Designing an antibody Fv against a CdiA nuclease domain

The target was a bacterial tRNA nuclease CdiA C-terminal domain-containing protein.

Target sequence: MSKKYEVVVKTDLIDSPHDHEMTAAVILAHHFKTNVIFLRPERKKTPDIEANGTKWEVKSPKGDGRKTIDNNLRTARKQSHNIVIDLRRAKLHQKKAEARIRYYLASGPHDIKRLKIITKARKIIDIL

Starting Fv, with heavy chain (HC) and light chain (LC) each numbered sequentially: VH: EVQLVQSGAEVKKPGASVKVSCEASGYNITDYAINWVRQATGQGPEWMGWMKVKTYVKGYAQKFQGRVTLTGDTSISTAYMELSSLRSEDTAVYYCARNLRLKGRFGFLGSDLWGRGTLVTVSS VL: DIVMTQSPSILSASVGDRVTITCRASQTVGDYLAWYQQKPAEAPKLLIYKASTLQSGVPSRFSGSGSGTEFTLTISSLQPDDFGIYYCQQLRRYPTNFGQGTKVEIK

Every structure and binding outcome described here was computed rather than measured.

The first trial put phenylalanine in place of HC Tyr56, isoleucine in place of HC Phe106, proline in place of LC Arg92 and valine in place of LC Arg93. Together they probably impaired binding. HC Phe56 and LC Pro92 gained backbone hydrogen bonds, but HC Ile106 kept only the target's Met22, losing Ser16, and LC Val93 could not form arginine's salt bridge to target Asp12. Those losses may have outweighed the gains. The starting sequence remained the working design.

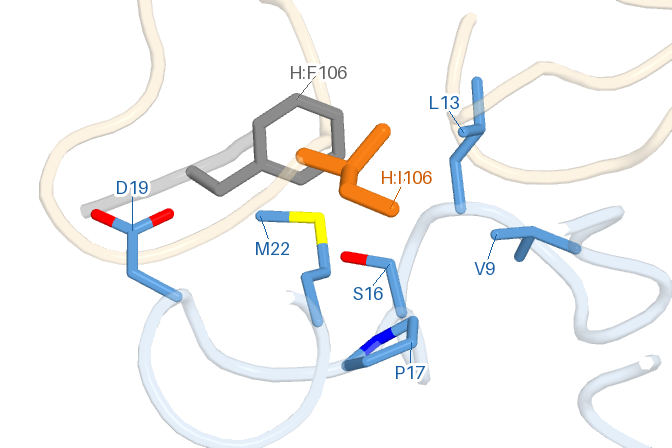
Isoleucine in place of HC Phe106 near target Ser16 and Met22, with the old side chain gray, the new one orange and target residues blue. Each close-up shows one of several predicted models, with close polar atoms joined by dashes; the text follows the consensus of the predictions, so the two can differ.

The second trial evaluated asparagine in place of HC Gly107 and tyrosine in place of LC Arg92, and the result was a tighter predicted binder. LC Tyr92, in CDR-L3, still lay against target Ile14 and added backbone hydrogen bonds to Leu13 and Ile14. HC position 107 had no steady contact either way, and HC Phe106 lost target Ser16. An aromatic ring plausibly suited this hydrophobic patch, although neither mutation was tested alone. Both entered the working design.

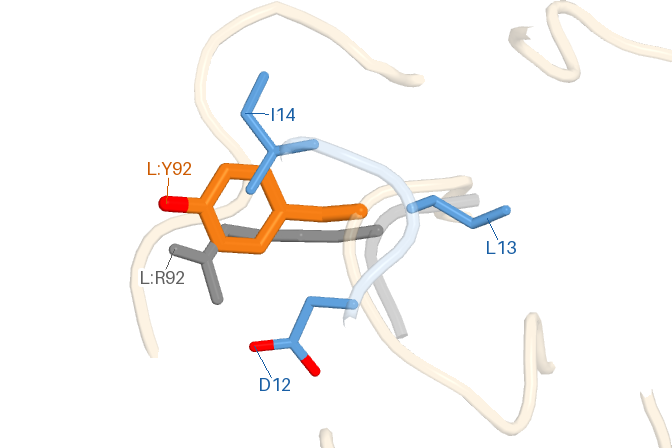
Tyrosine in place of LC Arg92, with target Asp12, Leu13 and Ile14.

When alanine was put in place of HC Val57 and arginine in place of LC Tyr94, predicted recognition deteriorated sharply. The valine had rested against target Val7 and Met22, and the tyrosine against Thr11 and Leu13. Disturbing both patches at once may have been too much, but the complex could not be modelled reliably, so there were no new contacts to interpret. The pair was dropped.

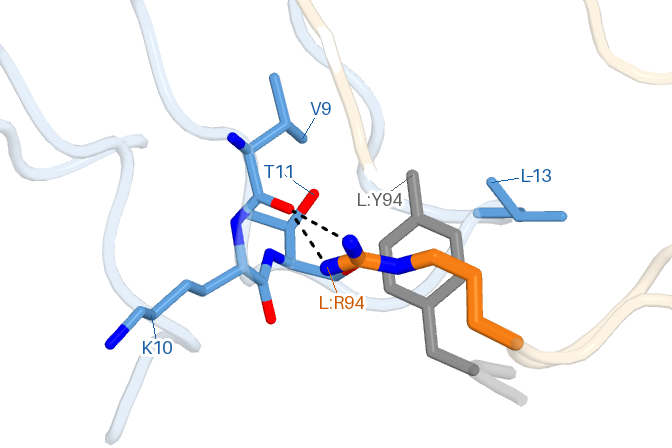
Arginine in place of LC Tyr94, with target Val9, Lys10, Thr11 and Leu13.

With isoleucine in place of HC Val57, lysine in place of HC Asn107, methionine in place of LC Tyr92 and leucine in place of LC Tyr94, the modelled hold on the target loosened greatly. HC Ile57 additionally reached target Val26, LC Met92 preserved tyrosine's contacts, and HC Lys107 found no steady partner. Only LC Leu94 lost a contact, with target Thr11, which hardly explained so large a decline. None was kept.

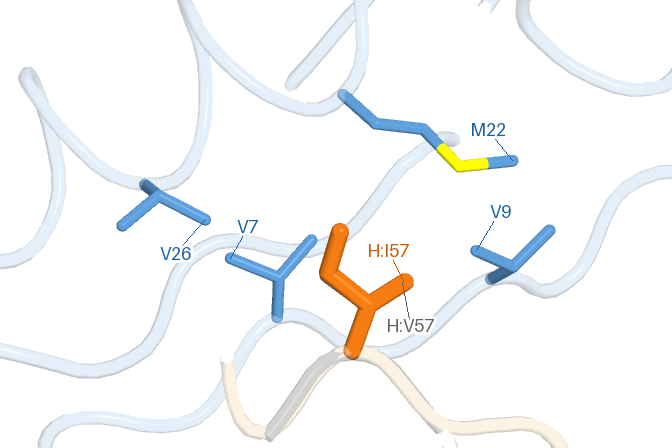
Isoleucine in place of HC Val57, with target Val7, Val9, Met22 and Val26.

Next, aspartate in place of HC Lys54 and tyrosine in place of HC Phe106 probably improved binding. HC Asp54 kept a backbone hydrogen bond to target Lys4, whose charge should favor an acidic neighbor. In CDR-H3, Tyr106 retained target Met22, added packing against Asp19, and made hydrogen bonds through its backbone to Ser16 and Pro17. HC Gly104 also bonded to the backbone of target Asp19, suggesting a better seated loop. Both mutations were carried forward.

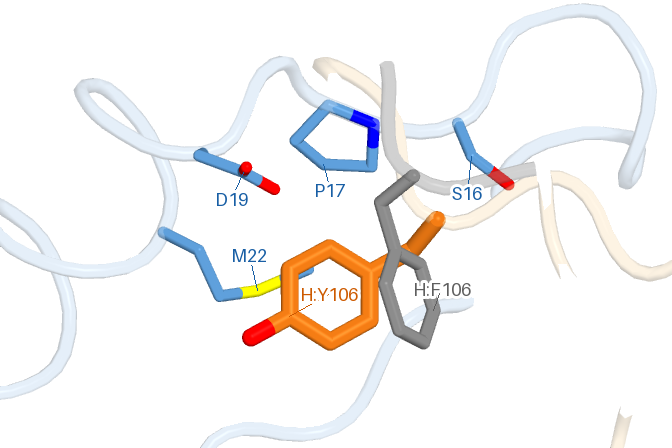
Tyrosine in place of HC Phe106, with target Ser16, Pro17, Asp19 and Met22.

The sixth trial tested aspartate in place of HC Gly104 and lysine in place of LC Arg93, giving a looser predicted binder. HC Asp104 kept its backbone bond but brought negative charge close to target Asp19. LC Lys93 lost the salt bridge to target Asp12 while remaining near the like-charged Arg40. Both changes looked electrostatically unfavorable, and a new hydrogen bond from HC Asn107 to target Ile14 apparently did not compensate. The working design stood.

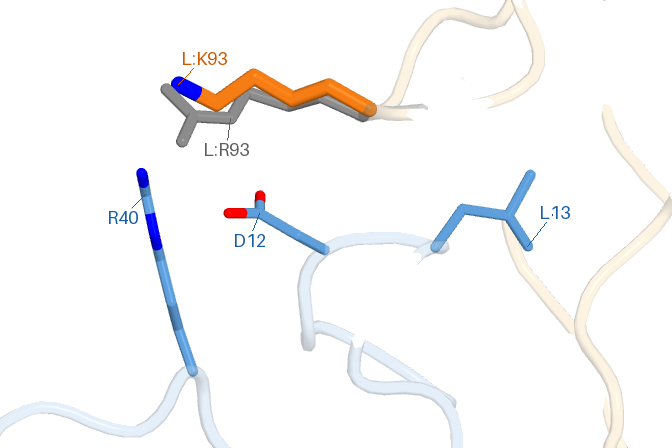
Lysine in place of LC Arg93, with target Asp12, Leu13 and Arg40.

When arginine was put in place of LC Tyr94 and serine in place of LC Thr96, predicted recognition improved. LC Arg94 traded tyrosine's packing for hydrogen bonds to the target backbone at Lys10 and Thr11, packing against Lys10, and a bond from its own backbone to Asp12. LC Ser96, like threonine, only grazed target Leu13. Arginine's long, hydrogen-donating side chain seemed to suit this loop, even though CDR-H3 lost bonds to target Ser16 and Pro17. The same arginine had fared badly in the third trial, so context evidently mattered. Both mutations were retained.

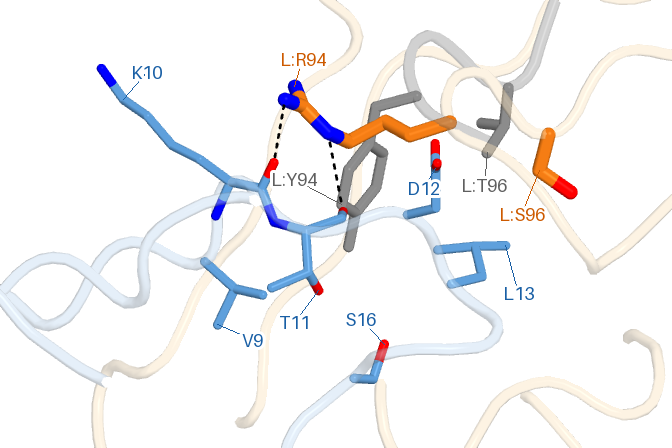
Arginine in place of LC Tyr94 and serine in place of LC Thr96, with target Val9 through Leu13 and Ser16.

With leucine in place of both HC Gly59 and HC Tyr106, the computed hold weakened considerably. HC Leu59 settled against target Val9, which glycine had only brushed, and Leu13. HC Leu106 met target Met22, whereas tyrosine in the current model had just skimmed Leu13. Yet HC Trp50 lost its packing on target Val9, perhaps crowded out by the new bulk at 59. Neither mutation was adopted.

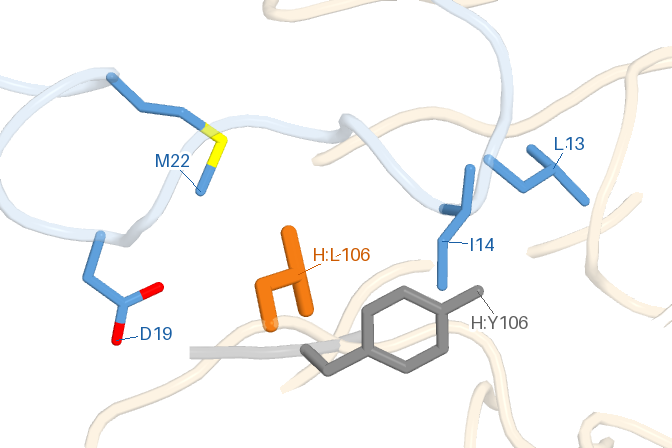
Leucine in place of HC Tyr106, with target Leu13, Ile14, Asp19 and Met22.

Tyrosine in place of HC Phe108, together with methionine in place of LC Tyr92, probably impaired binding. HC Tyr108 still lay against target Leu13 and Ser16, and LC Met92 kept the backbone bonds and the packing on target Ile14. The unchanged contacts offered no explanation, and the pair was set aside.

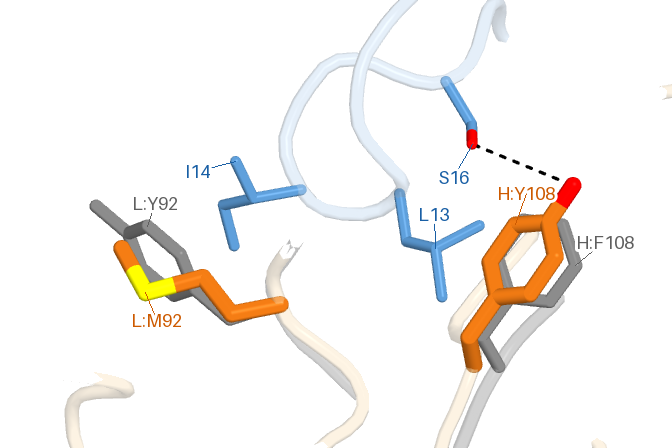
Methionine in place of LC Tyr92 and tyrosine in place of HC Phe108, with target Leu13, Ile14 and Ser16.

The tenth trial examined asparagine in place of HC Tyr56 and isoleucine in place of HC Leu100, and the binder was predicted to be about as tight as the working design. Tyrosine had made only glancing contact with target Glu6 and Val7, and asparagine was similarly tentative along Lys4 to Val7. HC position 100 had no steady contact in either form. The working design stayed unchanged.

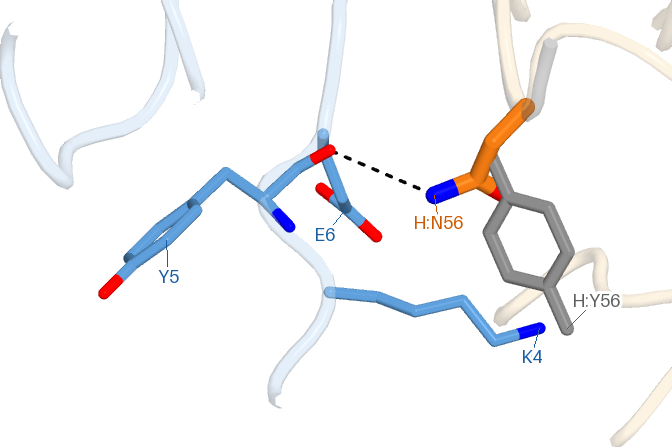
Asparagine in place of HC Tyr56, with target Lys4, Tyr5 and Glu6.

When those two mutations were combined with leucine in place of HC Thr55 and alanine in place of HC Val57, predicted recognition improved. HC Leu55 packed against target Val26, which threonine had scarcely reached, and HC Ala57 retained Val7 and Met22. HC Asn56 now hydrogen-bonded to the target backbone at Tyr5 and Val7 and lay against Glu6. CDR-H3 regained its bonds to target Ser16 and Pro17, although HC Phe108 lost Leu13. Comparison with the tenth trial pointed to the changes at 55 and 57, which may have let CDR-H2 sit closer to the target strand. All four were carried forward.

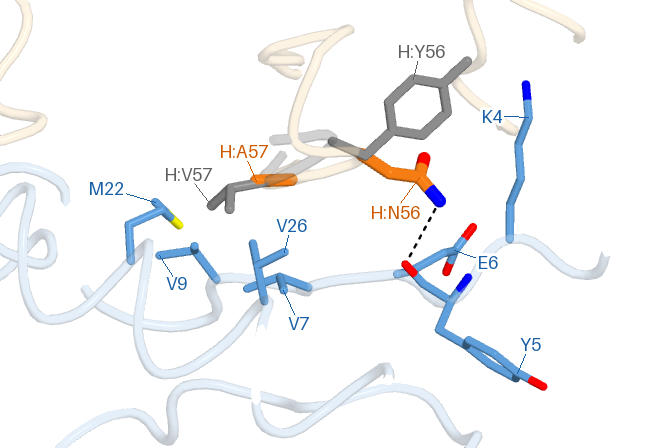
Asparagine in place of HC Tyr56 and alanine in place of HC Val57, with target Lys4 through Val7, Val9, Met22 and Val26.

With tyrosine in place of LC Arg94 and valine in place of LC Ser96, the modelled hold loosened. Arginine had been hydrogen-bonding to target Val9 and Asp12 and resting on Lys10. Tyrosine instead packed along target Thr11 to Leu13, and valine against Leu13. CDR-H3 gained contacts too, but the result again suggested that hydrogen bonding served this site better than packing. Both were discarded.

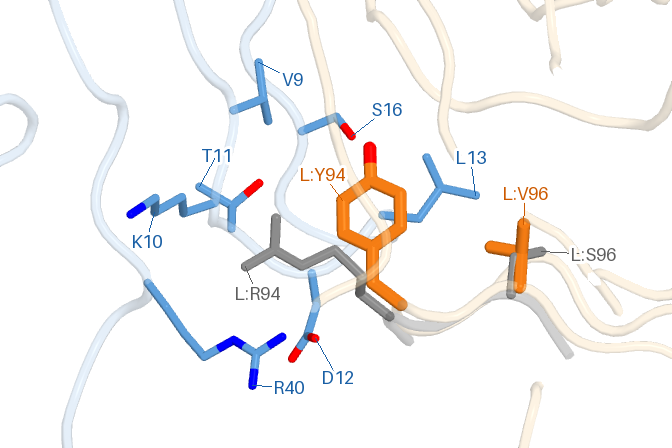
Tyrosine in place of LC Arg94 and valine in place of LC Ser96, with target Val9 through Leu13, Ser16 and Arg40.

Valine in place of HC Trp50 and methionine in place of HC Lys58 probably impaired binding severely. The small valine no longer reached target Val9. Methionine preserved the backbone bonds to target Val7 and Val9 and added packing on Val8, but gave up the salt bridge to Glu6. HC Ala57 also lost target Met22. Several anchors thus disappeared together, and the working design was left as it was.

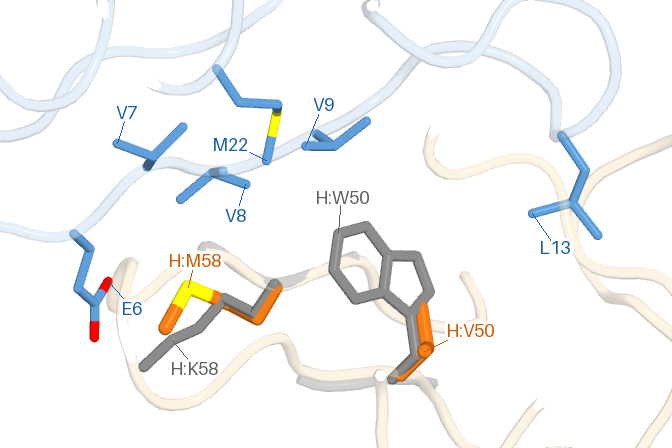
Methionine in place of HC Lys58 and valine in place of HC Trp50, with target Glu6 through Val9, Leu13 and Met22.

The fourteenth trial evaluated arginine in place of HC Gly59 and tryptophan in place of LC Tyr92, giving a much looser predicted binder. HC Arg59 lay against target Lys10, while LC Arg94 lost its contacts with Val9, Lys10 and Asp12 and moved onto Leu13, possibly displaced by the newcomer. LC Trp92 still packed on target Ile14 but lost the backbone bond to it. Neither was kept.

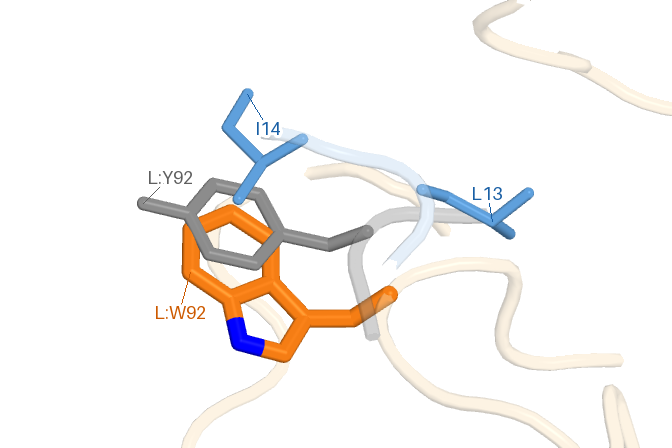
Tryptophan in place of LC Tyr92, with target Leu13 and Ile14.

The best design was therefore the one from the eleventh trial, with a confidently modelled interface and far better predicted binding than the start. It carried HC Asp54, Leu55, Asn56, Ala57, Ile100, Tyr106 and Asn107, and LC Tyr92, Arg94 and Ser96.

Final sequence: VH: EVQLVQSGAEVKKPGASVKVSCEASGYNITDYAINWVRQATGQGPEWMGWMKVDLNAKGYAQKFQGRVTLTGDTSISTAYMELSSLRSEDTAVYYCARNIRLKGRYNFLGSDLWGRGTLVTVSS VL: DIVMTQSPSILSASVGDRVTITCRASQTVGDYLAWYQQKPAEAPKLLIYKASTLQSGVPSRFSGSGSGTEFTLTISSLQPDDFGIYYCQQLYRRPSNFGQGTKVEIK

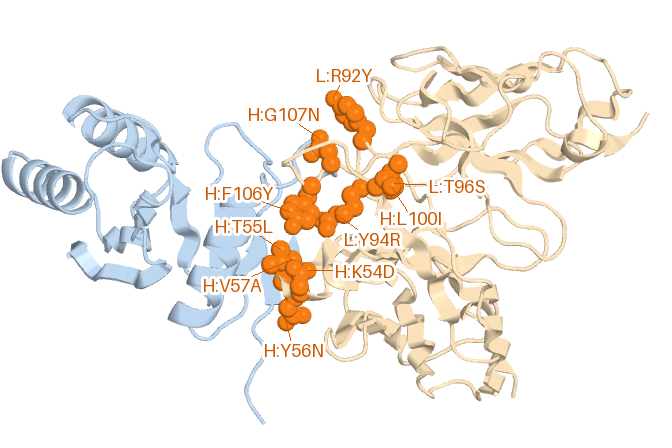
The whole final complex, with the target pale blue, the binder pale orange and side chains that differ from the start as orange spheres.

The predictions favored a CDR-H2 paired with the backbone of the target's Glu6 to Val9 strand. That meant hydrogen-bonding asparagine at HC 56, a small residue at HC 57, lysine at HC 58 facing target Glu6, and hydrophobic HC Trp50 and Leu55 covering target Val9 and Val26. Around target Asp19 and Met22, they favored HC Arg101 for a salt bridge, glycine at HC 104 and tyrosine at HC 106. Along the target's Lys10 to Ile14 loop, they favored tyrosines at LC 32 and 92 against Ile14, arginine at LC 93 for Asp12, and arginine at LC 94 for backbone hydrogen bonds, accompanied by LC Ser96.

Because mutations came in groups, these preferences remained inferences. The predictions argued against bulk at HC 59, aliphatic residues at HC 106, acid beside target Asp19, and giving up HC Trp50 or the salt bridges to target Glu6 and Asp12.